User: The target is a PadR N-terminal domain-containing transcription regulator from a Candidatus Aminicenantes bacterium, and the binder is a nanobody.

Target: MRREMTYLSRIEEILLLAIWKLKENAYGIAIRRQVEKDTGISWLSEAIYAPLSRLKDKGYVTSIKAQRSTEKGGRPRIYYQLSPSGLGKLASLQKVNQSLWEGVPDLKKAAENG

Starting nanobody: QVQLQESGGGLVQAGESLRLSCAASGGISSDDAMGWFRQAPGKEREFVASIWWSTGSTYAMDFVKGRFTISRDNSKNTLYLQMNSLKPEDTAVYYCAAGKVVGELDDASKYDYWGQGTQVTVSS

The two are predicted to dock like this:
């Protein structure tokens, strides 16, 4: 029986990677910055936040609505982390990606030579 | 069925330490989070800290960060909370909880199993 939910959108996969890379520092603005760094593309907040919410609903990401104390009662930050299921999904996608790229040479060199 | 039993509560003076334990029977799933919540008289139940059972990844609220440390011993199916530098405002019943948490890790409604609670009283 084939799993119906093996597919993630490209932005969802990118978000899981960003959260993993940020470790304990994965809050909204940091995640957006990491995604922009990883993709080289400037993203609108909604383009980040909506898929992040869907990853939460799927159980791949959890959040903490904890208020991070500042000296002046600054804005609460929502922190994100991968659930065990989210980490497992990311590991599965890593294997799929490795398989998809098997036998493909350095395409930058191929394009330069071609 | 998972059953949770807390121990280690008591009466202490401000600045002292306590270690809470939560023994789990019936097996904790690898997908589960375990955590500590607390409830002071007249207040809502409050998230303190959690740990993902399979990975050992933790999160603790800022108001206890640096003072409380959550940990686990997989071989004993036991969750711990080391509480240092206790303050009177830490006075509460402390509850152990476990479940497959989806959404918000600090949301008590996401935890399926609960212990009976252990009283911690910190006098000034």
């Amino acid at each position: 029986m084939r799993r119906e939910m093996t597919y993630l959108s490209r932005i969802e996969e990118i978000l899981l990677l960003a959260i993993w890379k940020l470790k304990e520092n994965a809050y909204g603005i940091a995640i957006r910055r990491q995604v922009e760094k990883d993709t080289g593309i400037s993203w609108l907040s909604e383009a980040i936040y909506a898929p992040l919410s869907r990853l939460k609903d799927k159980g791949y990401v959890t959040s903490i609505k904890a208020q991070r104390s500042t000296e002046k009662g600054g804005r609460p930050r929502i922190y994100y982390q991968l659930s065990p299921s989210g980490l497992g999904k990311l590991a599965s996608l890593q294997k799929v990606n490795q398989s998809l790229w098997e036998g493909v040479p350095d395409l930058k060199k191929a394009a330069e030579n071609g | 069925q998972v059953q949770l039993q807390e121990s280690g509560g008591g009466l202490v003076q401000a600045g002292e330490s306590l270690r809470l334990s939560c023994a789990a029977s019936g097996g904790i799933s690898s997908d589960d989070a375990m955590g500590w919540f607390r409830q002071a008289p007249g207040k809502e139940r409050e998230f303190v800290a959690s740990i993902w059972w399979s990975t050992g990844s933790t999160y603790a609220m800022d108001f206890v960060k640096g003072r409380f440390t959550i940990s686990r011993d997989n071989s004993k199916n036991t969750l711990y909370l080391q509480m240092n530098s206790l303050k009177p405002e830490d006075t509460a019943v402390y509850y152990c909880a476990a479940g497959k948490v989806v959404g918000e890790l600090d949301d008590a409604s996401k935890y399926d199993y609960w212990g009976q609670g252990t009283q911690v009283t910190v006098s000034s």

Where does it sit?

Model: Mainly along the target's strand from Thr62 to Lys65, reaching nearby Lys56, Gln81 and Pro84. The nanobody's CDR3 loop pairs with that strand, with CDR2 alongside. Numbering is sequential along each chain, without an antibody scheme. Every structure and outcome here is computed, with no experimental check.

User: Does binding get worse or better with Asp31 to Phe, Gly103 to Asp, Leu105 to Phe and Asp106 to Val?

Model: Worse, the prediction says. In the starting design, our incumbent, Gly103 and Leu105 hydrogen-bond backbone to backbone with target Ser63, Asp106 bonds to target Lys65's backbone, and Asp31 grazes target Pro84. The mutant has no reliable placement, so no single swap can be blamed.

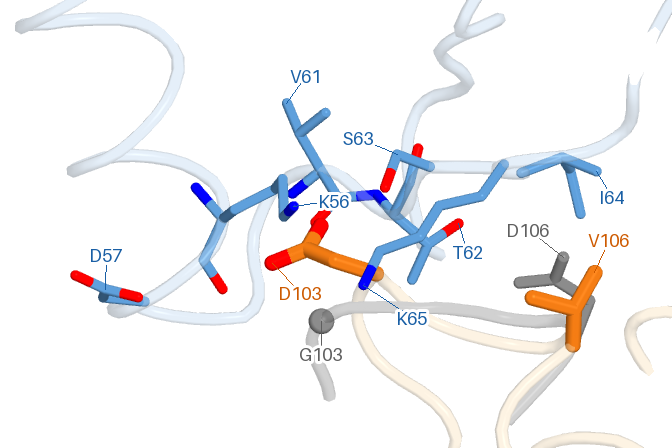
Asp106 to Val and Gly103 to Asp, overlaid on the earlier pose near target Ser63 and Lys65, with old side chains gray, new ones orange and target residues blue. Each close-up shows one of several predicted models, with close polar atoms joined by dashes; a bond that most other predictions lack is treated as absent in the text.

User: Do Glu104 to Leu and Leu105 to Trp make it a weaker binder?

Model: Yes, much weaker in the prediction, with no dependable pose. Leucine cannot keep Glu104's salt bridge to target Lys56, and tryptophan may be too bulky where Leu105 rests on target Ile64.

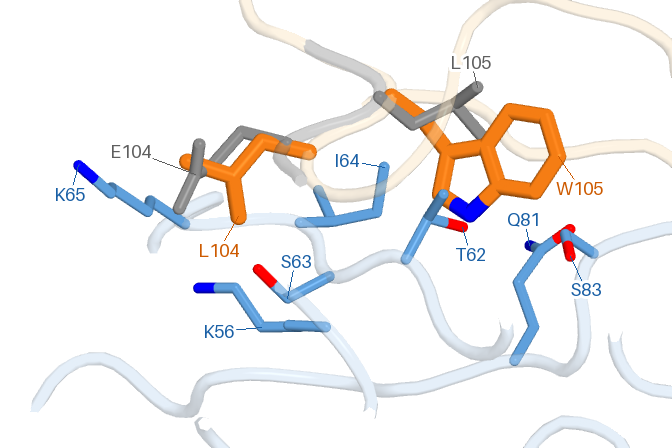
Leu105 to Trp and Glu104 to Leu, overlaid on the earlier pose near target Lys56 and Ile64.

User: Thr58 to Glu with Gly103 to Val would impair recognition. True?

Model: True, recognition is predicted to suffer. Thr58 only brushes target Gln81, while Gly103 pairs with target Ser63. That pairing needs no side chain, and the mutant's pose is too uncertain to show the cause.

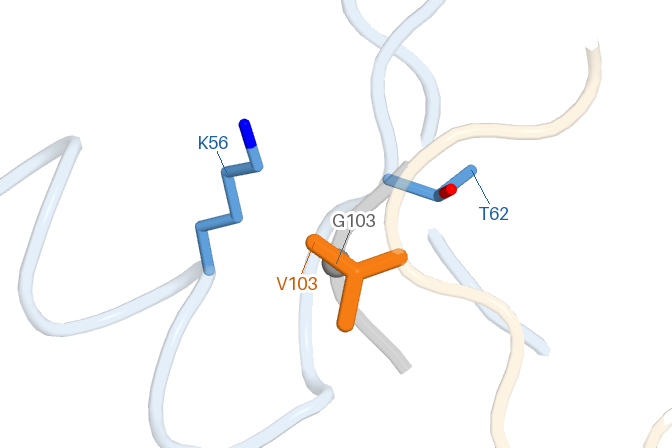
Gly103 to Val near target Lys56 and Thr62.

User: Do Ser54 to Arg and Gly103 to Lys give better affinity than the incumbent's?

Model: No, poorer predicted affinity. Both add long, positive side chains, one where Ser54 skims target Pro84, the other at the strand pairing. No trustworthy pose emerges to explain the loss.

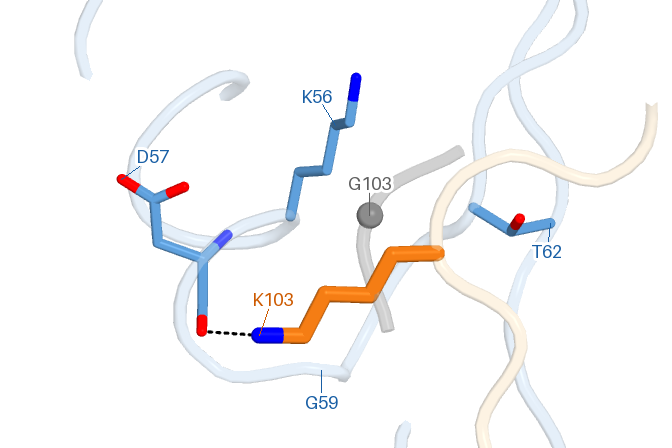
Gly103 to Lys near target Lys56 and Asp57.

User: Is the mutant with Trp52 to Tyr and Thr58 to Ser the better binder?

Model: Yes, predicted better, and it becomes the incumbent. In CDR2, Tyr52 keeps tryptophan's packing on target Ser83 and Pro84, but hydrogen-bonds to target Thr62 instead of Gln81. Ser58 makes no lasting contact. Elsewhere, binder Asp31 gains hydrogen bonds to target Ser85, and binder Met61 meets target Gln67. Either swap could be responsible.

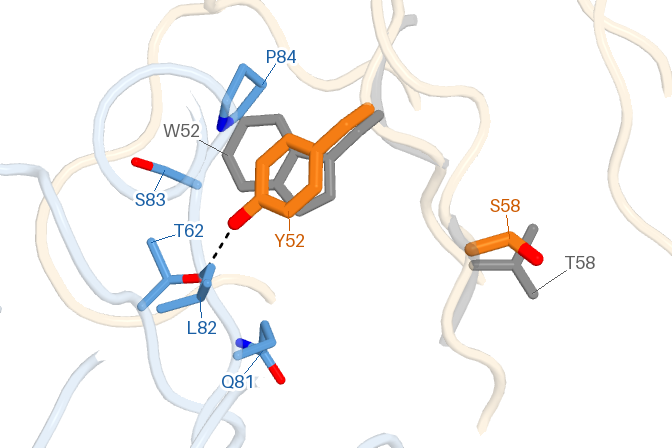
Trp52 to Tyr and Thr58 to Ser near target Thr62, Gln81 and Pro84.

User: Worse or better with Val102 to Tyr and Glu104 to Leu?

Model: Much worse, most likely, and the model cannot place it firmly. Val102 hardly reaches target Lys56 and Asp57, so losing Glu104's salt bridge is the likelier cause.

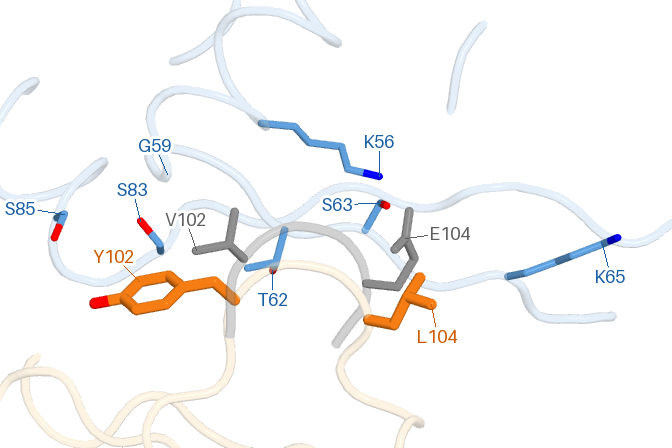
Glu104 to Leu and Val102 to Tyr near target Lys56 and Lys65.

User: Do Tyr59 to Leu and Asp106 to Trp weaken it?

Model: Yes, a far weaker binder is expected, without a settled pose. Both original residues lie against target Ile64, and Asp106 also bonds to the backbone of target Lys65 and Ala66. Tryptophan probably cannot imitate that small polar group.

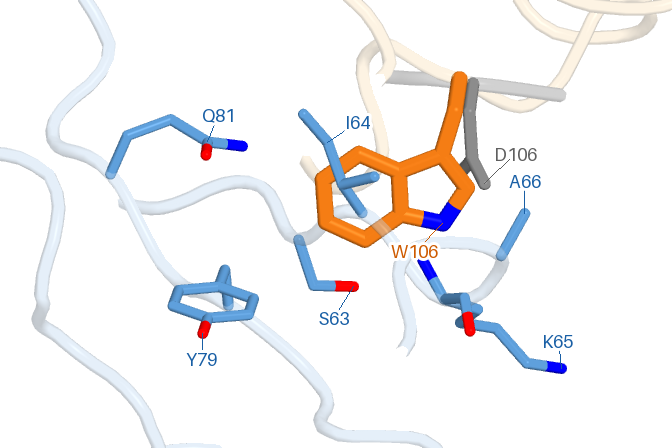
Asp106 to Trp, overlaid on the earlier pose near target Ile64, Lys65 and Ala66.

User: Leu105 to Trp with Asp106 to Gly would impair recognition. True?

Model: True, severely so in the prediction, and the pose is uncertain. Tryptophan adds bulk where Leu105 meets target Ile64 and Gln81, while glycine removes the side chain Asp106 holds against the strand. Either could hurt.

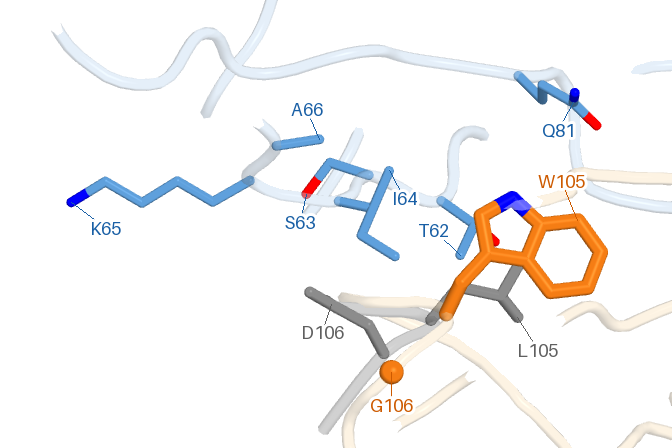
Leu105 to Trp and Asp106 to Gly near target Ile64 and Lys65.

User: Does affinity improve with Ser30 to Ile, Gly103 to Asn, Glu104 to Asp and Asp106 to Tyr?

Model: No, computed affinity is far poorer, with no convincing pose. Ser30 is peripheral, but the other swaps alter CDR3's hold on the strand. Aspartate keeps the charge at 104, though it may fall short of target Lys56.

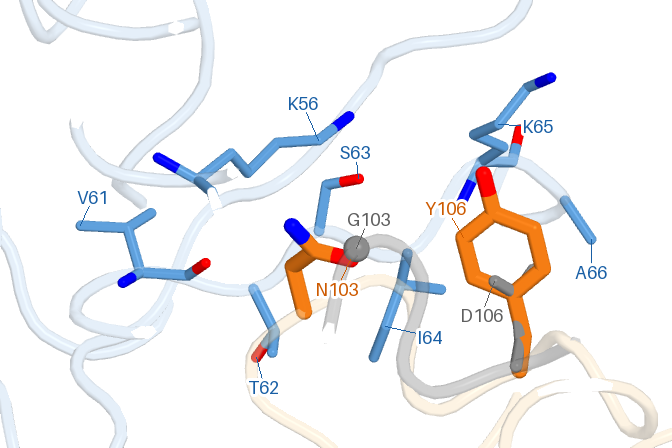
Gly103 to Asn and Asp106 to Tyr, overlaid on the earlier pose near target Ser63 and Lys65.

User: Is the mutant with Ser30 to Trp and Asp106 to Phe the better binder?

Model: No, predicted far worse, and its placement is unreliable. Ser30 merely grazes target Pro84, so suspicion falls on phenylalanine, whose ring cannot hydrogen-bond to the target backbone as Asp106 does.

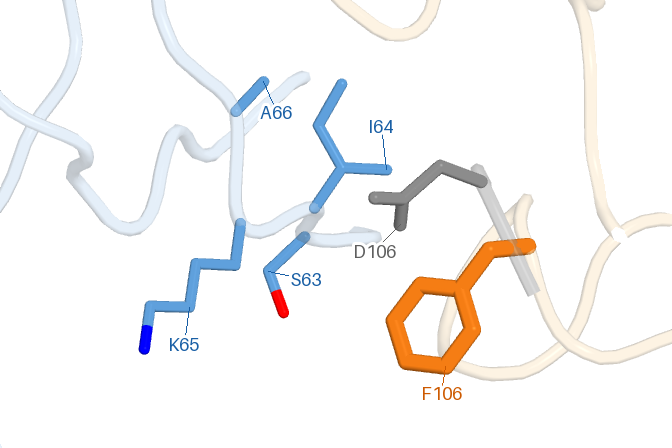
Asp106 to Phe near target Ile64, Lys65 and Ala66.

User: Worse or better with Asp31 to Met and Tyr52 to Asp?

Model: Much worse, the model suggests, with no firm pose. The swaps remove the carboxylate that bonds to target Ser85 and the ring that covers target Ser83 and Pro84. Aspartate is probably too small and polar for that surface.

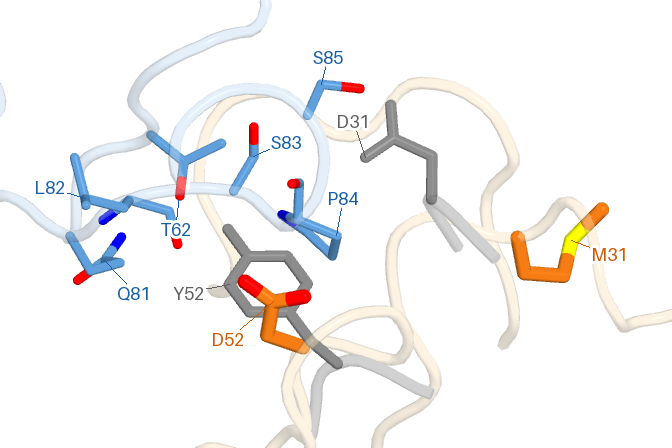
Tyr52 to Asp and Asp31 to Met, overlaid on the earlier pose near target Pro84 and Ser85.

User: Do Val102 to Leu and Glu104 to Ile make it weaker?

Model: Yes, far weaker as modelled, with no dependable pose. The change at the lightly engaged Val102 is mild, whereas isoleucine cannot pair with target Lys56, which again implicates the salt bridge.

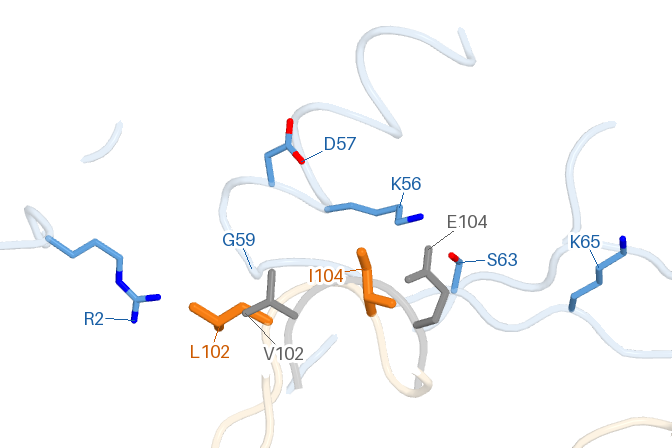
Glu104 to Ile and Val102 to Leu near target Lys56 and Asp57.

User: Ser30 to Phe with Val102 to Lys would impair recognition. True?

Model: Not true; predicted recognition improves, and this becomes the incumbent. Both positions previously made only glancing contact. In CDR1, Phe30 now rests on target Pro84, while Lys102 reaches target Asp57's backbone with a hydrogen bond and lies against target Gly59. These gains apparently outweigh lost contacts, including those with target Gln67.

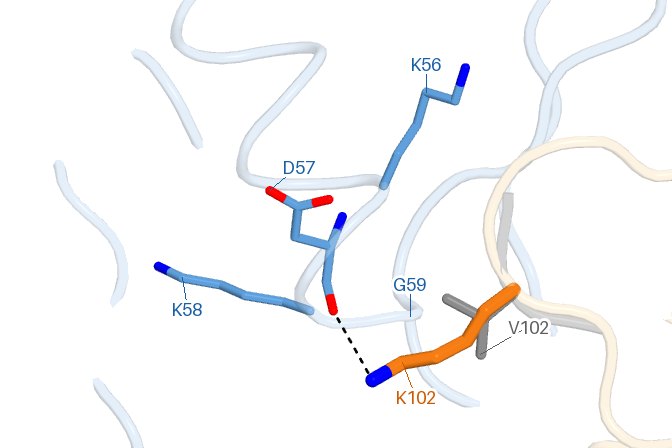
Val102 to Lys near target Asp57 and Gly59.

User: Do Tyr52 to Trp, Thr55 to Tyr, Tyr59 to Leu and Leu105 to Ser give better affinity?

Model: Yes, better predicted affinity, so all four carry forward. Trp52 covers target Thr62, Gln81, Ser83 and Pro84, bonding to Gln81 and Leu82's backbone. Where Thr55 touches just target Pro84, Tyr55 also reaches target Trp20 and Leu87 and bonds to Leu82's backbone. Leu59 adds target Glu24 and Tyr79 to its neighbours. Ser105 gives up packing on target Ile64 but keeps the backbone pairing, and binder Asp31 loses target Ser85. Broader CDR2 coverage plausibly explains the gain, though no swap is isolated.

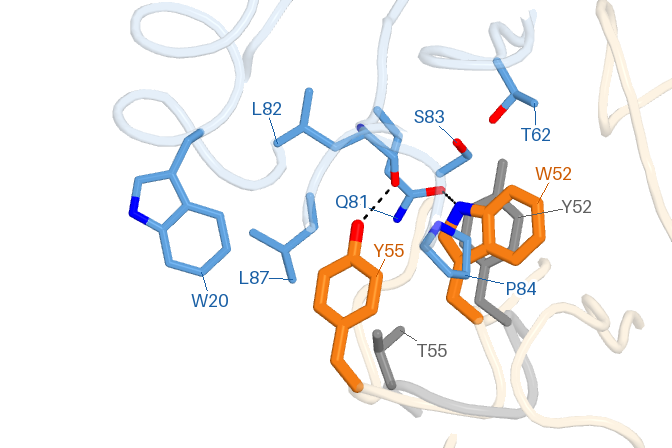
Tyr52 to Trp and Thr55 to Tyr near target Trp20, Leu82, Pro84 and Leu87.

User: Is the mutant with Trp52 to Leu and Lys100 to Arg the better binder?

Model: No, predicted worse. Leu52 still touches target Gln81 and Pro84, but loses target Thr62, Ser83 and tryptophan's hydrogen bonds. Binder Tyr55 also leaves target Pro84. Position 100 has no persistent contact either way, so the missing ring is the likely cause.

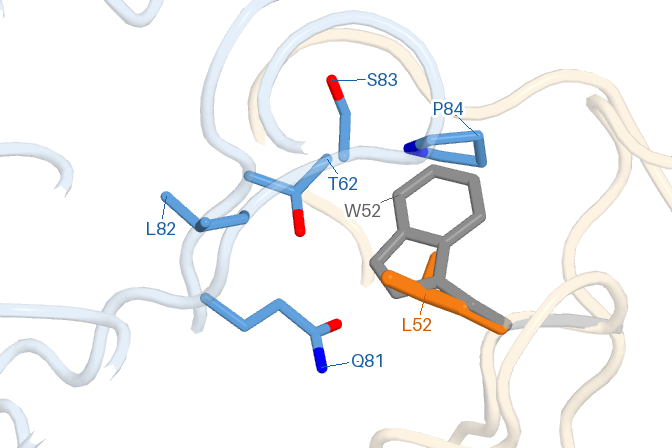
Trp52 to Leu near target Thr62, Gln81 and Pro84.

User: Worse or better with Asp31 to Val, Leu59 to Val, Lys102 to Pro and Gly103 to Lys?

Model: Much worse, by prediction. Val31 makes no lasting contact, Val59 retains only a brush with target Ile64, and Pro102 trades the bond to target Asp57 for one to Thr62. Lys103 keeps the strand pairing and gains a salt bridge to target Asp57, so a side chain can fit there, but that seems not to offset the losses.

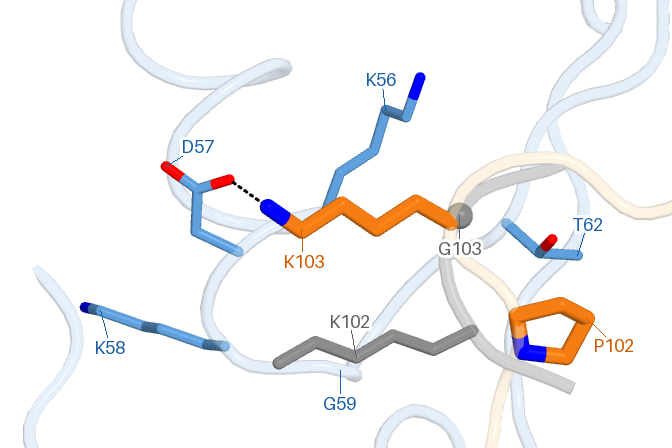
Gly103 to Lys and Lys102 to Pro near target Asp57 and Thr62.

User: Do Asp31 to Asn, Leu59 to Tyr, Ser105 to Leu and Asp106 to Asn weaken it?

Model: Yes, it is predicted to be far weaker. Asn31 and Asn106 keep their predecessors' contacts, and Leu105 regains target Ile64. However, Tyr59 loses target Glu24 and Gln81, and in the binder framework Glu46 loses its salt bridge to target Arg68 while Phe47 leaves target Ile64. These changes only partly explain so large a drop.

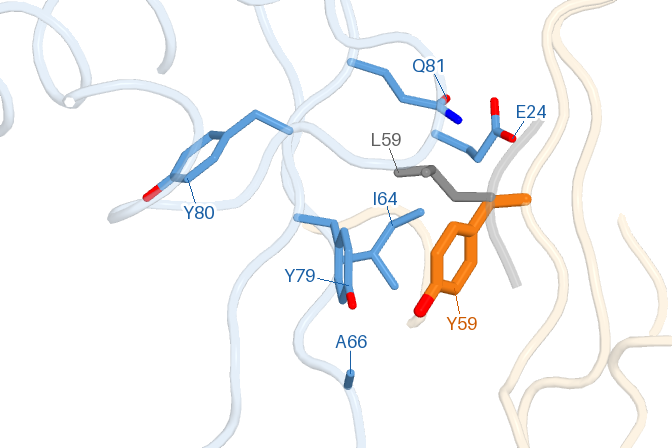
Leu59 to Tyr near target Glu24, Ile64, Tyr79 and Gln81.

User: Which design is best overall?

Model: The incumbent, carrying Ser30 to Phe, Thr55 to Tyr, Thr58 to Ser, Tyr59 to Leu, Val102 to Lys and Leu105 to Ser. It is predicted to bind far better than the start, with a confidently modelled interface.

Final nanobody: QVQLQESGGGLVQAGESLRLSCAASGGISFDDAMGWFRQAPGKEREFVASIWWSYGSSLAMDFVKGRFTISRDNSKNTLYLQMNSLKPEDTAVYYCAAGKVKGESDDASKYDYWGQGTQVTVSS

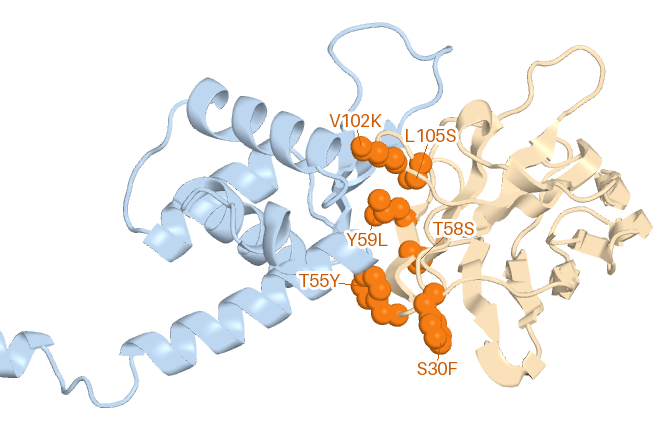
The final complex, with the target pale blue, the binder pale orange and side chains differing from the start as orange spheres.

User: What does this target want from a binder?

Model: The predictions favor a CDR3 whose backbone pairs with target Ser63 through Gly103 and position 105, where serine suffices. Around that pairing, they favor Lys102 reaching target Asp57, Glu104 bridging to target Lys56, and Asp106 bonding to target Lys65's backbone.

In CDR2, they favor hydrogen-bonding aromatics at 52 and 55 over target Gln81 to Pro84, and leucine at 59 against target Ile64 and Tyr79. The framework adds contacts with target Ala66 to Arg68.

They disfavor mutants with a hydrophobic residue at 104, tryptophan at 105, a nonaromatic residue at 52, or any tested replacement of Gly103 or Asp106. Because swaps always come in groups, each of these preferences is an inference.